Scientist: What stands out at this site on Liquorilactobacillus thioredoxin?

Colleague: A tryptophan, whose broad ring sits just ahead of the redox cysteine pair.

Scientist: Here is the target: MSKVKEISDTNFQEEISQGVNLIDFNAVWCPPCQMMKPILAHLSENPEFATVGFKSLDVDHSPAIAQQLQIQGIPTFILTKDGKIVDRITGFIPEPALAQRIKQYL

And the starting nanobody, numbered sequentially: QVQLQESGGGLVQAGGSLRLSCKASGIIFSKYIMTWYRQAPGKERELVALIYTSGEVLTVDSVKGRFTISRDNVQNTVYLEMNNLKPEDTAVYYCNAANLRLRVNYWGQGTQVTVSS

In silico complex, binder last:
Amino acid sequence: MSKVKEISDTNFQEEISQGVNLIDFNAVWCPPCQMMKPILAHLSENPEFATVGFKSLDVDHSPAIAQQLQIQGIPTFILTKDGKIVDRITGFIPEPALAQRIKQYL
Amino acid sequence: QVQLQESGGGLVQAGGSLRLSCKASGIIFSKYIMTWYRQAPGKERELVALIYTSGEVLTVDSVKGRFTISRDNVQNTVYLEMNNLKPEDTAVYYCNAANLRLRVNYWGQGTQVTVSS
Repeated sequence: MSKVKEISDTNFQEEISQGVNLIDFNAVWCPPCQMMKPILAHLSENPEFATVGFKSLDVDHSPAIAQQLQIQGIPTFILTKDGKIVDRITGFIPEPALAQRIKQYL
Repeated sequence: QVQLQESGGGLVQAGGSLRLSCKASGIIFSKYIMTWYRQAPGKERELVALIYTSGEVLTVDSVKGRFTISRDNVQNTVYLEMNNLKPEDTAVYYCNAANLRLRVNYWGQGTQVTVSS
């Protein structure tokens, strides 16, 4: 089953505090965001990424973090390691390319 | 006033083809991502295909190779060419126009596609 966790402004800092996390900043009305959902679900179930936290943040319901991080386009994927942002990817990205980006920080 | 008007739906036999059109007014069409969605009775609305302002397309696996999305920025129209239609393609098809930078989107009223076996 998918291991993508929905997070919000209220728990964002806690959720990224440890380990490698990939956060999908998205909105329900955003078509390329919807195309990314099965890709993230598939990656979250891949044993190679078992230690990676896969997180989803809806920018319409949690605008504060999106504004703070200057998310100007969606989807945007933020990679964090132990609470620090280490990578940012804007726009749709194919699964192999996203997997390769995540591996760089493991 | 923004308007999206779908047309081209109807009843077709399995294996047949249809071409849906969605004409837009009230927007700068070339700046909008155009998307086709569909909703079968009792199911959630699902994305079928989208076309970016650049002309790049994304298509869901269930219709890949059978459906083709295209756009004409002169006629302010997006198309969905549907080939080798199957009964499971039966749904109301909706056009969506989205500008991700402005964070707005608009919906058409839908056109019925019915595929008989």

How do they meet?

Colleague: Structures and binding changes here are all model predictions rather than observations. The binder's Ile33, Thr35, Leu47, Leu50, Tyr52 and Ala98 surround the target's helical Pro31 and Pro32. Its Leu47, Leu58 and Val60 meet Met35, while CDR3 covers Trp29.

Scientist: What do V57P in CDR2 and A98F in CDR3 do?

Colleague: They are predicted to diminish binding. Val57 has no stable contact, Ala98 rests on the target's Pro31, and the mutant cannot be placed reliably. The larger ring may crowd its surroundings, or proline may strain the loop.

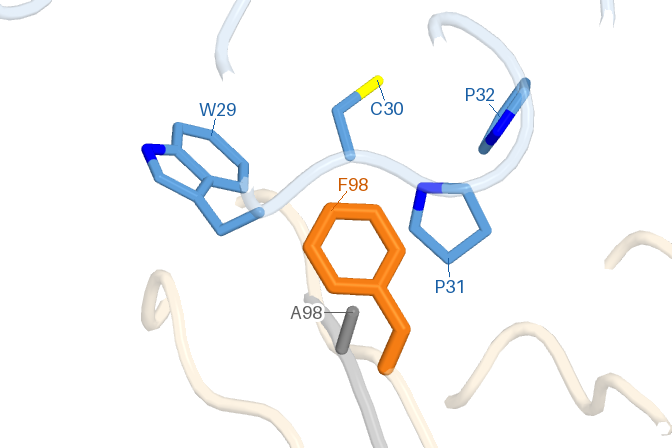
A98F near the target's Trp29, Cys30, Pro31 and Pro32, with old side chains gray, new ones orange and target residues blue. The close-ups each come from a single predicted structure, whose polar contacts are dashed; the discussion ignores those that don't recur across predictions.

Scientist: And A98F with N105L, also in CDR3?

Colleague: That is computed to be unfavorable too. Asn105 only grazes the target's Trp29, and the mutant's pose is uncertain. Phe98 is common to both mutants, so it may fit poorly among these neighbors.

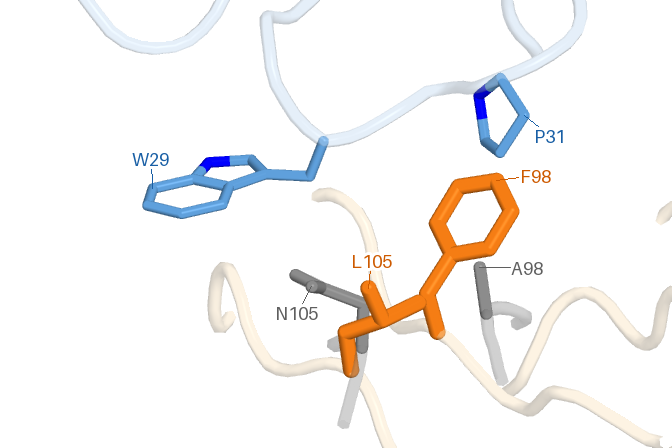
A98F and N105L beside the target's Trp29 and Pro31.

Scientist: What about N105L with L58N in CDR2?

Colleague: This pair is predicted to boost binding and becomes the current lead. Leu105 now lies against the target's Trp29, a natural partner for a nonpolar side chain. Asn58 keeps leucine's contacts with Met35 and Phe92. The added packing could explain the gain, though neither substitution is isolated.

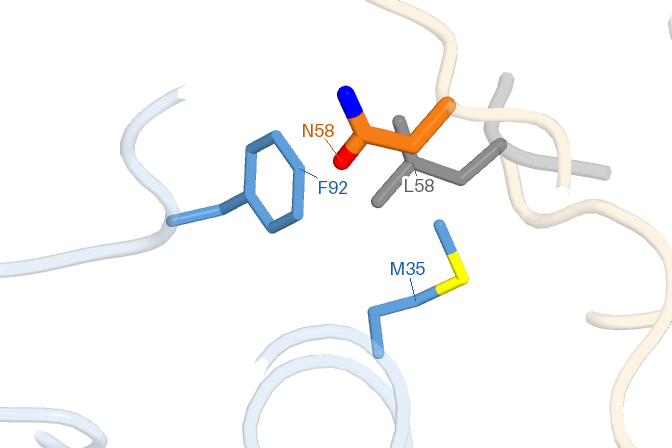
L58N beside the target's Met35 and Phe92.

Scientist: From there, Y52K in CDR2 with N58L?

Colleague: The pair is computed to be strongly unfavorable, leaving no dependable pose. Tyr52 rests on the target's Pro32 in the lead. Leu58 is accommodated in the starting design, so I suspect the lysine, whose positive charge may suit this nonpolar patch poorly.

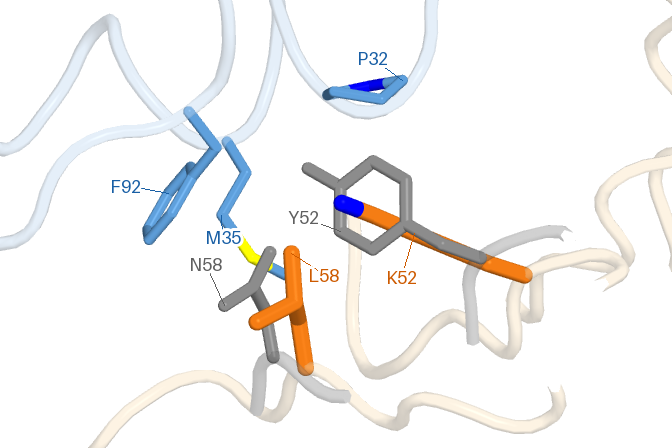
N58L and Y52K near the target's Pro32, Met35 and Phe92.

Scientist: Suppose we take Y52W and L105F.

Colleague: They are predicted to diminish binding sharply. Both enlarge side chains already touching the target, at Pro32 and Trp29 respectively. The pose becomes unreliable, perhaps because one of the rings lacks room.

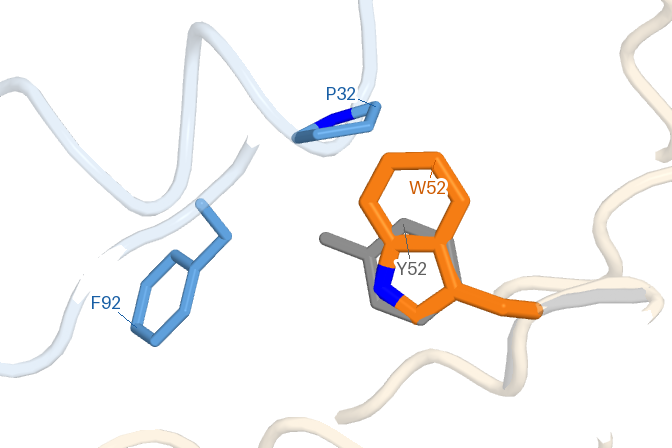
Y52W overlaid on the lead's pose, near the target's Pro32 and Phe92.

Scientist: How do L100F and R103K fare in CDR3?

Colleague: They are computed to be very unfavorable. In the lead, Leu100 contacts the target's Trp29, Cys30 and Pro32, while Arg103 lies on Trp29 and forms a salt bridge with Asp60. Lysine keeps the charge but lacks arginine's flat end. With no trustworthy pose, either substitution could be responsible.

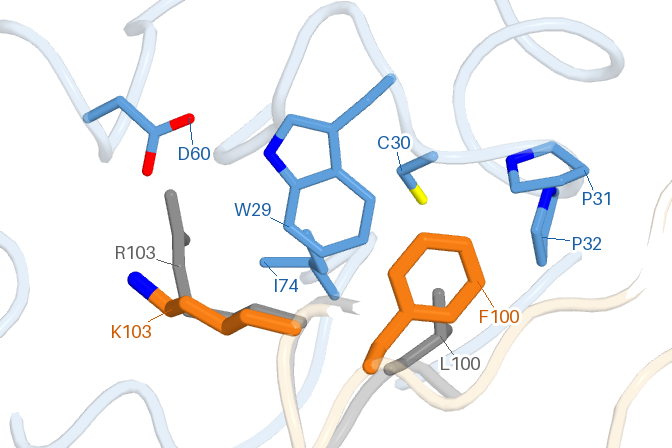
L100F and R103K overlaid on the lead's pose, near the target's Trp29, Pro32 and Asp60.

Scientist: And L50F with Y52V in CDR2?

Colleague: That mutant is predicted to diminish binding greatly, and its placement is unresolved. The lead's Leu50 fits against the target's Pro31 and Met35, with Tyr52 on Pro32. Enlarging one while shrinking the other may spoil the fit around the prolines.

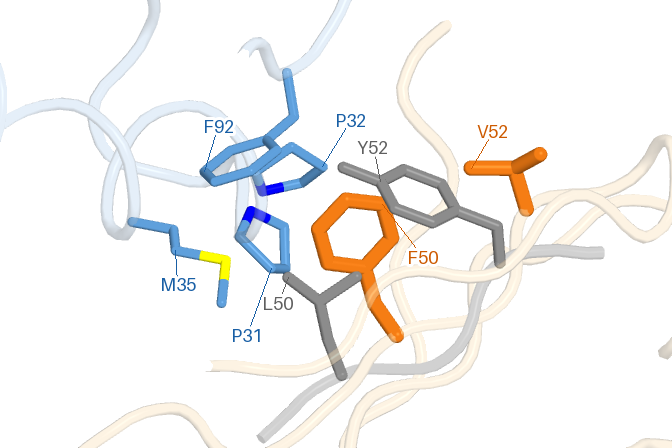
L50F and Y52V near the target's Pro31, Pro32, Met35 and Phe92.

Scientist: What happens with T59F in CDR2 and R103S?

Colleague: The result is computed to be highly unfavorable, again without a reliable pose. Thr59 only brushes the target's Met35. Serine has neither the charge to pair with Asp60 nor the length to cover Trp29, which may matter here.

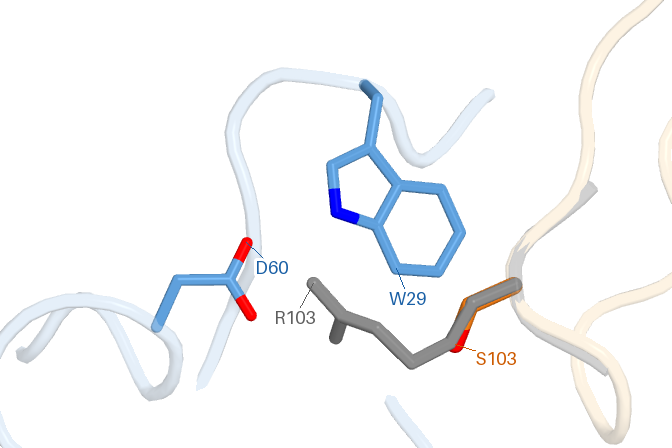
R103S overlaid on the lead's pose, near the target's Trp29 and Asp60.

Scientist: L50F together with R103G?

Colleague: These are predicted to diminish binding severely. Glycine removes the side chain that meets the target's Trp29 and Asp60, while phenylalanine adds bulk by Pro31 and Met35. No clear pose emerges to separate their effects.

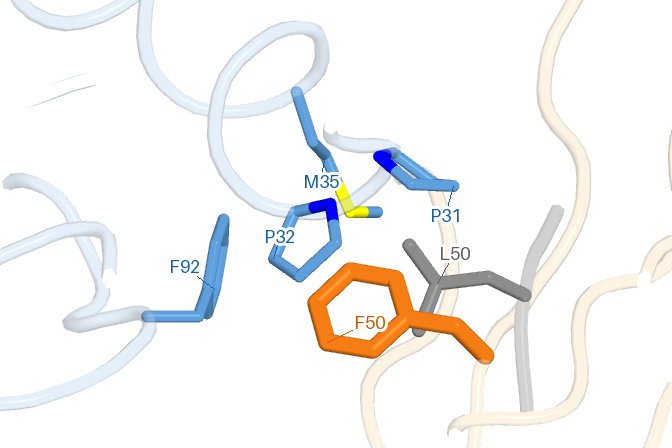
L50F near the target's Pro31, Pro32, Met35 and Phe92.

Scientist: How about A98R and R103I?

Colleague: That combination is computed to be markedly unfavorable, with no credible pose. It puts a long, charged side chain where alanine meets the target's nonpolar Pro31, and isoleucine cannot form the bridge to Asp60. Either could be costly.

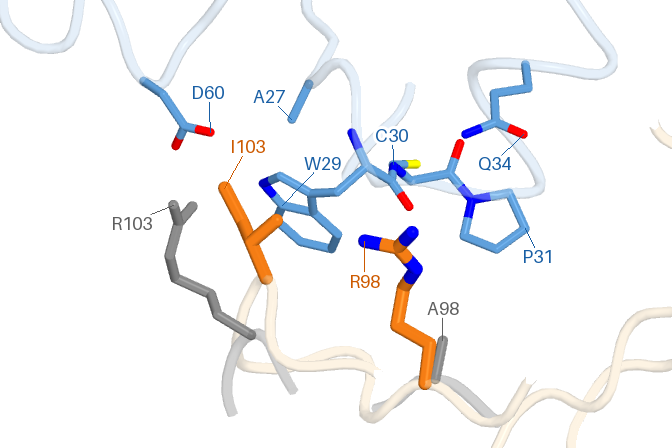
R103I and A98R overlaid on the lead's pose, near the target's Trp29, Pro31, Gln34 and Asp60.

Scientist: And A98F with L100Y?

Colleague: Together they are predicted to boost binding, so this is now the current lead. Phe98 extends beyond alanine's Pro31 contact to the target's Trp29, Cys30, Pro32 and Ile74. Tyr100 stays on Trp29 but trades Cys30 and Pro32 for Val59, Gln72, Gly73 and Ile74. The binder's Tyr37 shifts its packing from Gln34 to Pro31, Leu105 gains Pro31, and Glu56 gains Phe92. Leu50 leaves Pro31, and Arg103 slips from Trp29.

Since Phe98 takes over contacts that Leu100 held, tyrosine may make room by pointing elsewhere. That would explain the earlier Phe98 results.

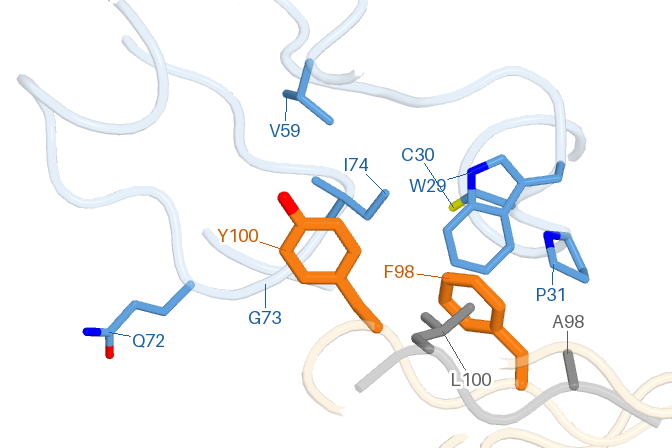
L100Y and A98F among the target's Trp29, Cys30, Pro31, Val59, Gln72, Gly73 and Ile74.

Scientist: On that lead, V57P with V104K in CDR3?

Colleague: They are computed to be unfavorable. Pro57 gives up valine's faint touch on the target's Phe92, and Lys104 skims Trp29 as valine does. The binder's Arg103 engages Trp29 and Asp60 again, but Tyr37 and Leu105 lose Pro31, and Glu56 loses Phe92. The effect looks indirect.

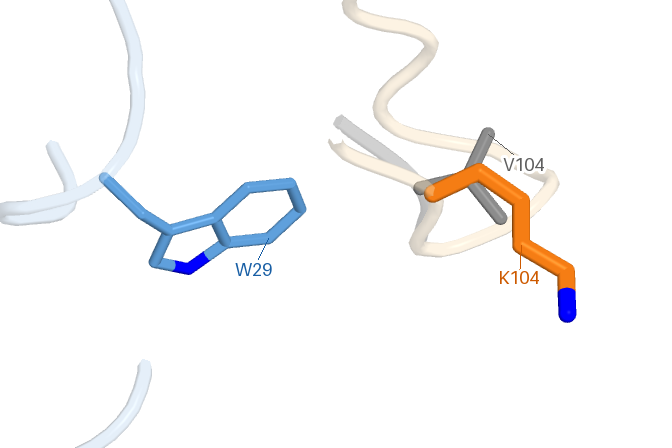
V104K beside the target's Trp29.

Scientist: What about Y52D with V104K?

Colleague: Predicted binding is essentially unchanged, so the lead stays. Asp52 drops tyrosine's contacts with the target's Pro32 and Phe92, and Lys104 remains marginal. The binder's Leu50 regains Pro31, while Tyr37, Glu56 and Val60 lose packing. Apparently the ring at 52 is dispensable here.

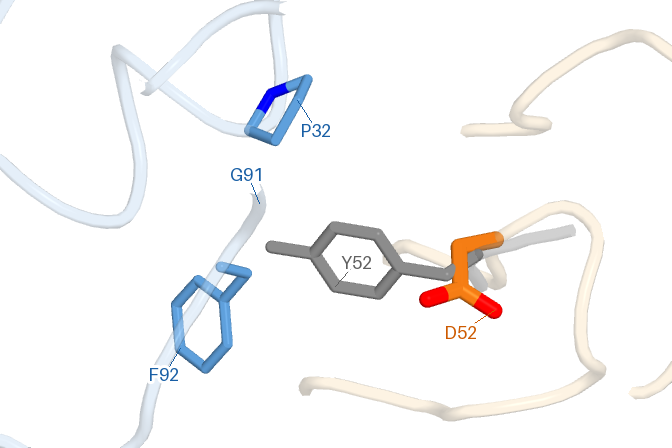
Y52D near the target's Pro32, Gly91 and Phe92.

Scientist: And N58D with L105V?

Colleague: Those are predicted to diminish binding substantially. Asp58 still meets the target's Met35 and Phe92, but brings a charge against nonpolar groups. The shorter Val105 keeps Trp29 and loses Pro31. The binder's Leu50 gains Pro31 as Glu56 leaves Phe92. Either the charge or the shorter reach could account for it.

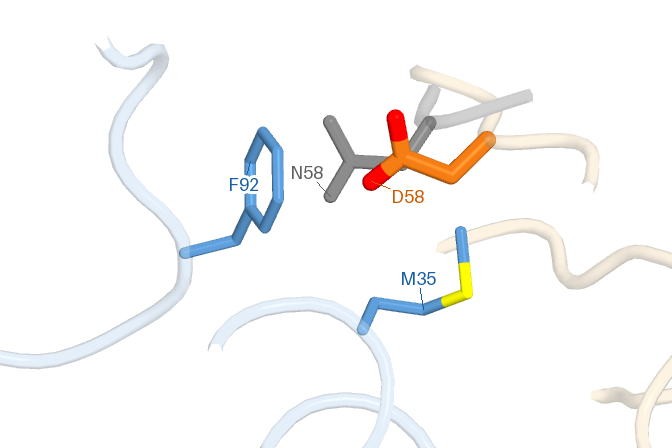
N58D beside the target's Met35 and Phe92.

Scientist: What does Y52D do with V57P?

Colleague: The pair is computed to be favorable and becomes the current lead. Neither new residue holds a stable contact, so tyrosine's packing on the target's Pro32 and Phe92 disappears. The binder's Leu50 moves from Met35 to Pro31, Glu56 loses Phe92, and Val60 loses Met35. These contacts don't explain the gain. Proline might steady CDR2, but that is conjecture.

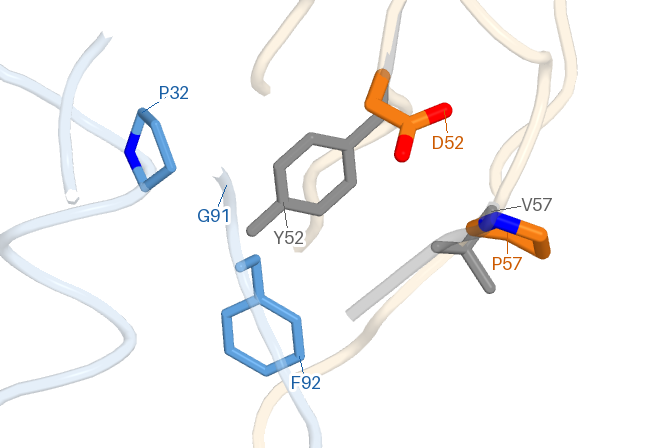
Y52D and V57P near the target's Pro32, Gly91 and Phe92.

Scientist: And Y100W with R103F?

Colleague: They are predicted to diminish binding steeply, leaving the pose uncertain. Tyr100 fits between the target's Trp29, Val59 and the Gln72 to Ile74 loop, where tryptophan may be too large. Arg103 only grazes Trp29 by now, but replacing it could still disturb CDR3.

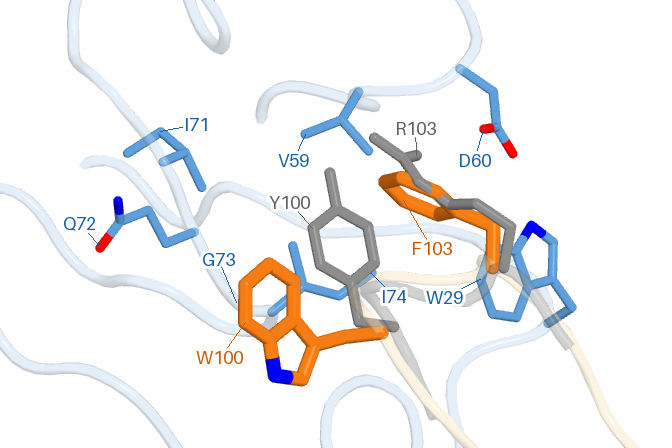
Y100W and R103F near the target's Trp29, Val59, Asp60 and Ile71 to Ile74.

Scientist: Which design is best overall?

Colleague: The one carrying Y52D, V57P, L58N, A98F, L100Y and N105L. It has a confidently modelled interface and is predicted to bind far better than the start: QVQLQESGGGLVQAGGSLRLSCKASGIIFSKYIMTWYRQAPGKERELVALIDTSGEPNTVDSVKGRFTISRDNVQNTVYLEMNNLKPEDTAVYYCNAFNYRLRVLYWGQGTQVTVSS

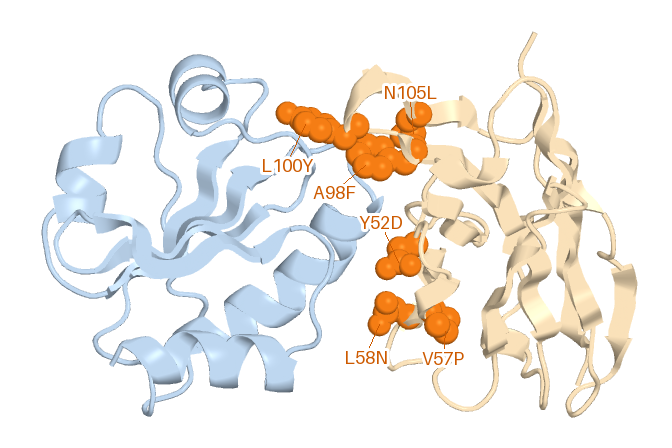
The final complex, with the target pale blue, the binder pale orange and side chains that differ from the start as orange spheres.

Scientist: So what does this target want?

Colleague: The predictions favor nonpolar cover for its Trp29, Pro31 and Pro32. The binder supplies Phe98 at the center, paired with Tyr100 reaching the Gln72 to Ile74 loop, and Leu105 spanning Trp29 and Pro31. Ile33, Thr35, Leu47 and Leu50 enclose the prolines, and neutral Asn58 meets Met35 and Phe92. At the rim, Tyr37 hydrogen bonds to the target's Gln34, and Arg101 to its Gln72. Asp52 with Pro57 is favored without stable contact.

They argue against Phe98 alongside Leu100, extra bulk at 50, tryptophan at 100, charge at 58 or 98, resizing Leu105, and replacing Arg103, even though its salt bridge is absent from the final interface. Every substitution comes paired with another, so these preferences are firmest as combinations.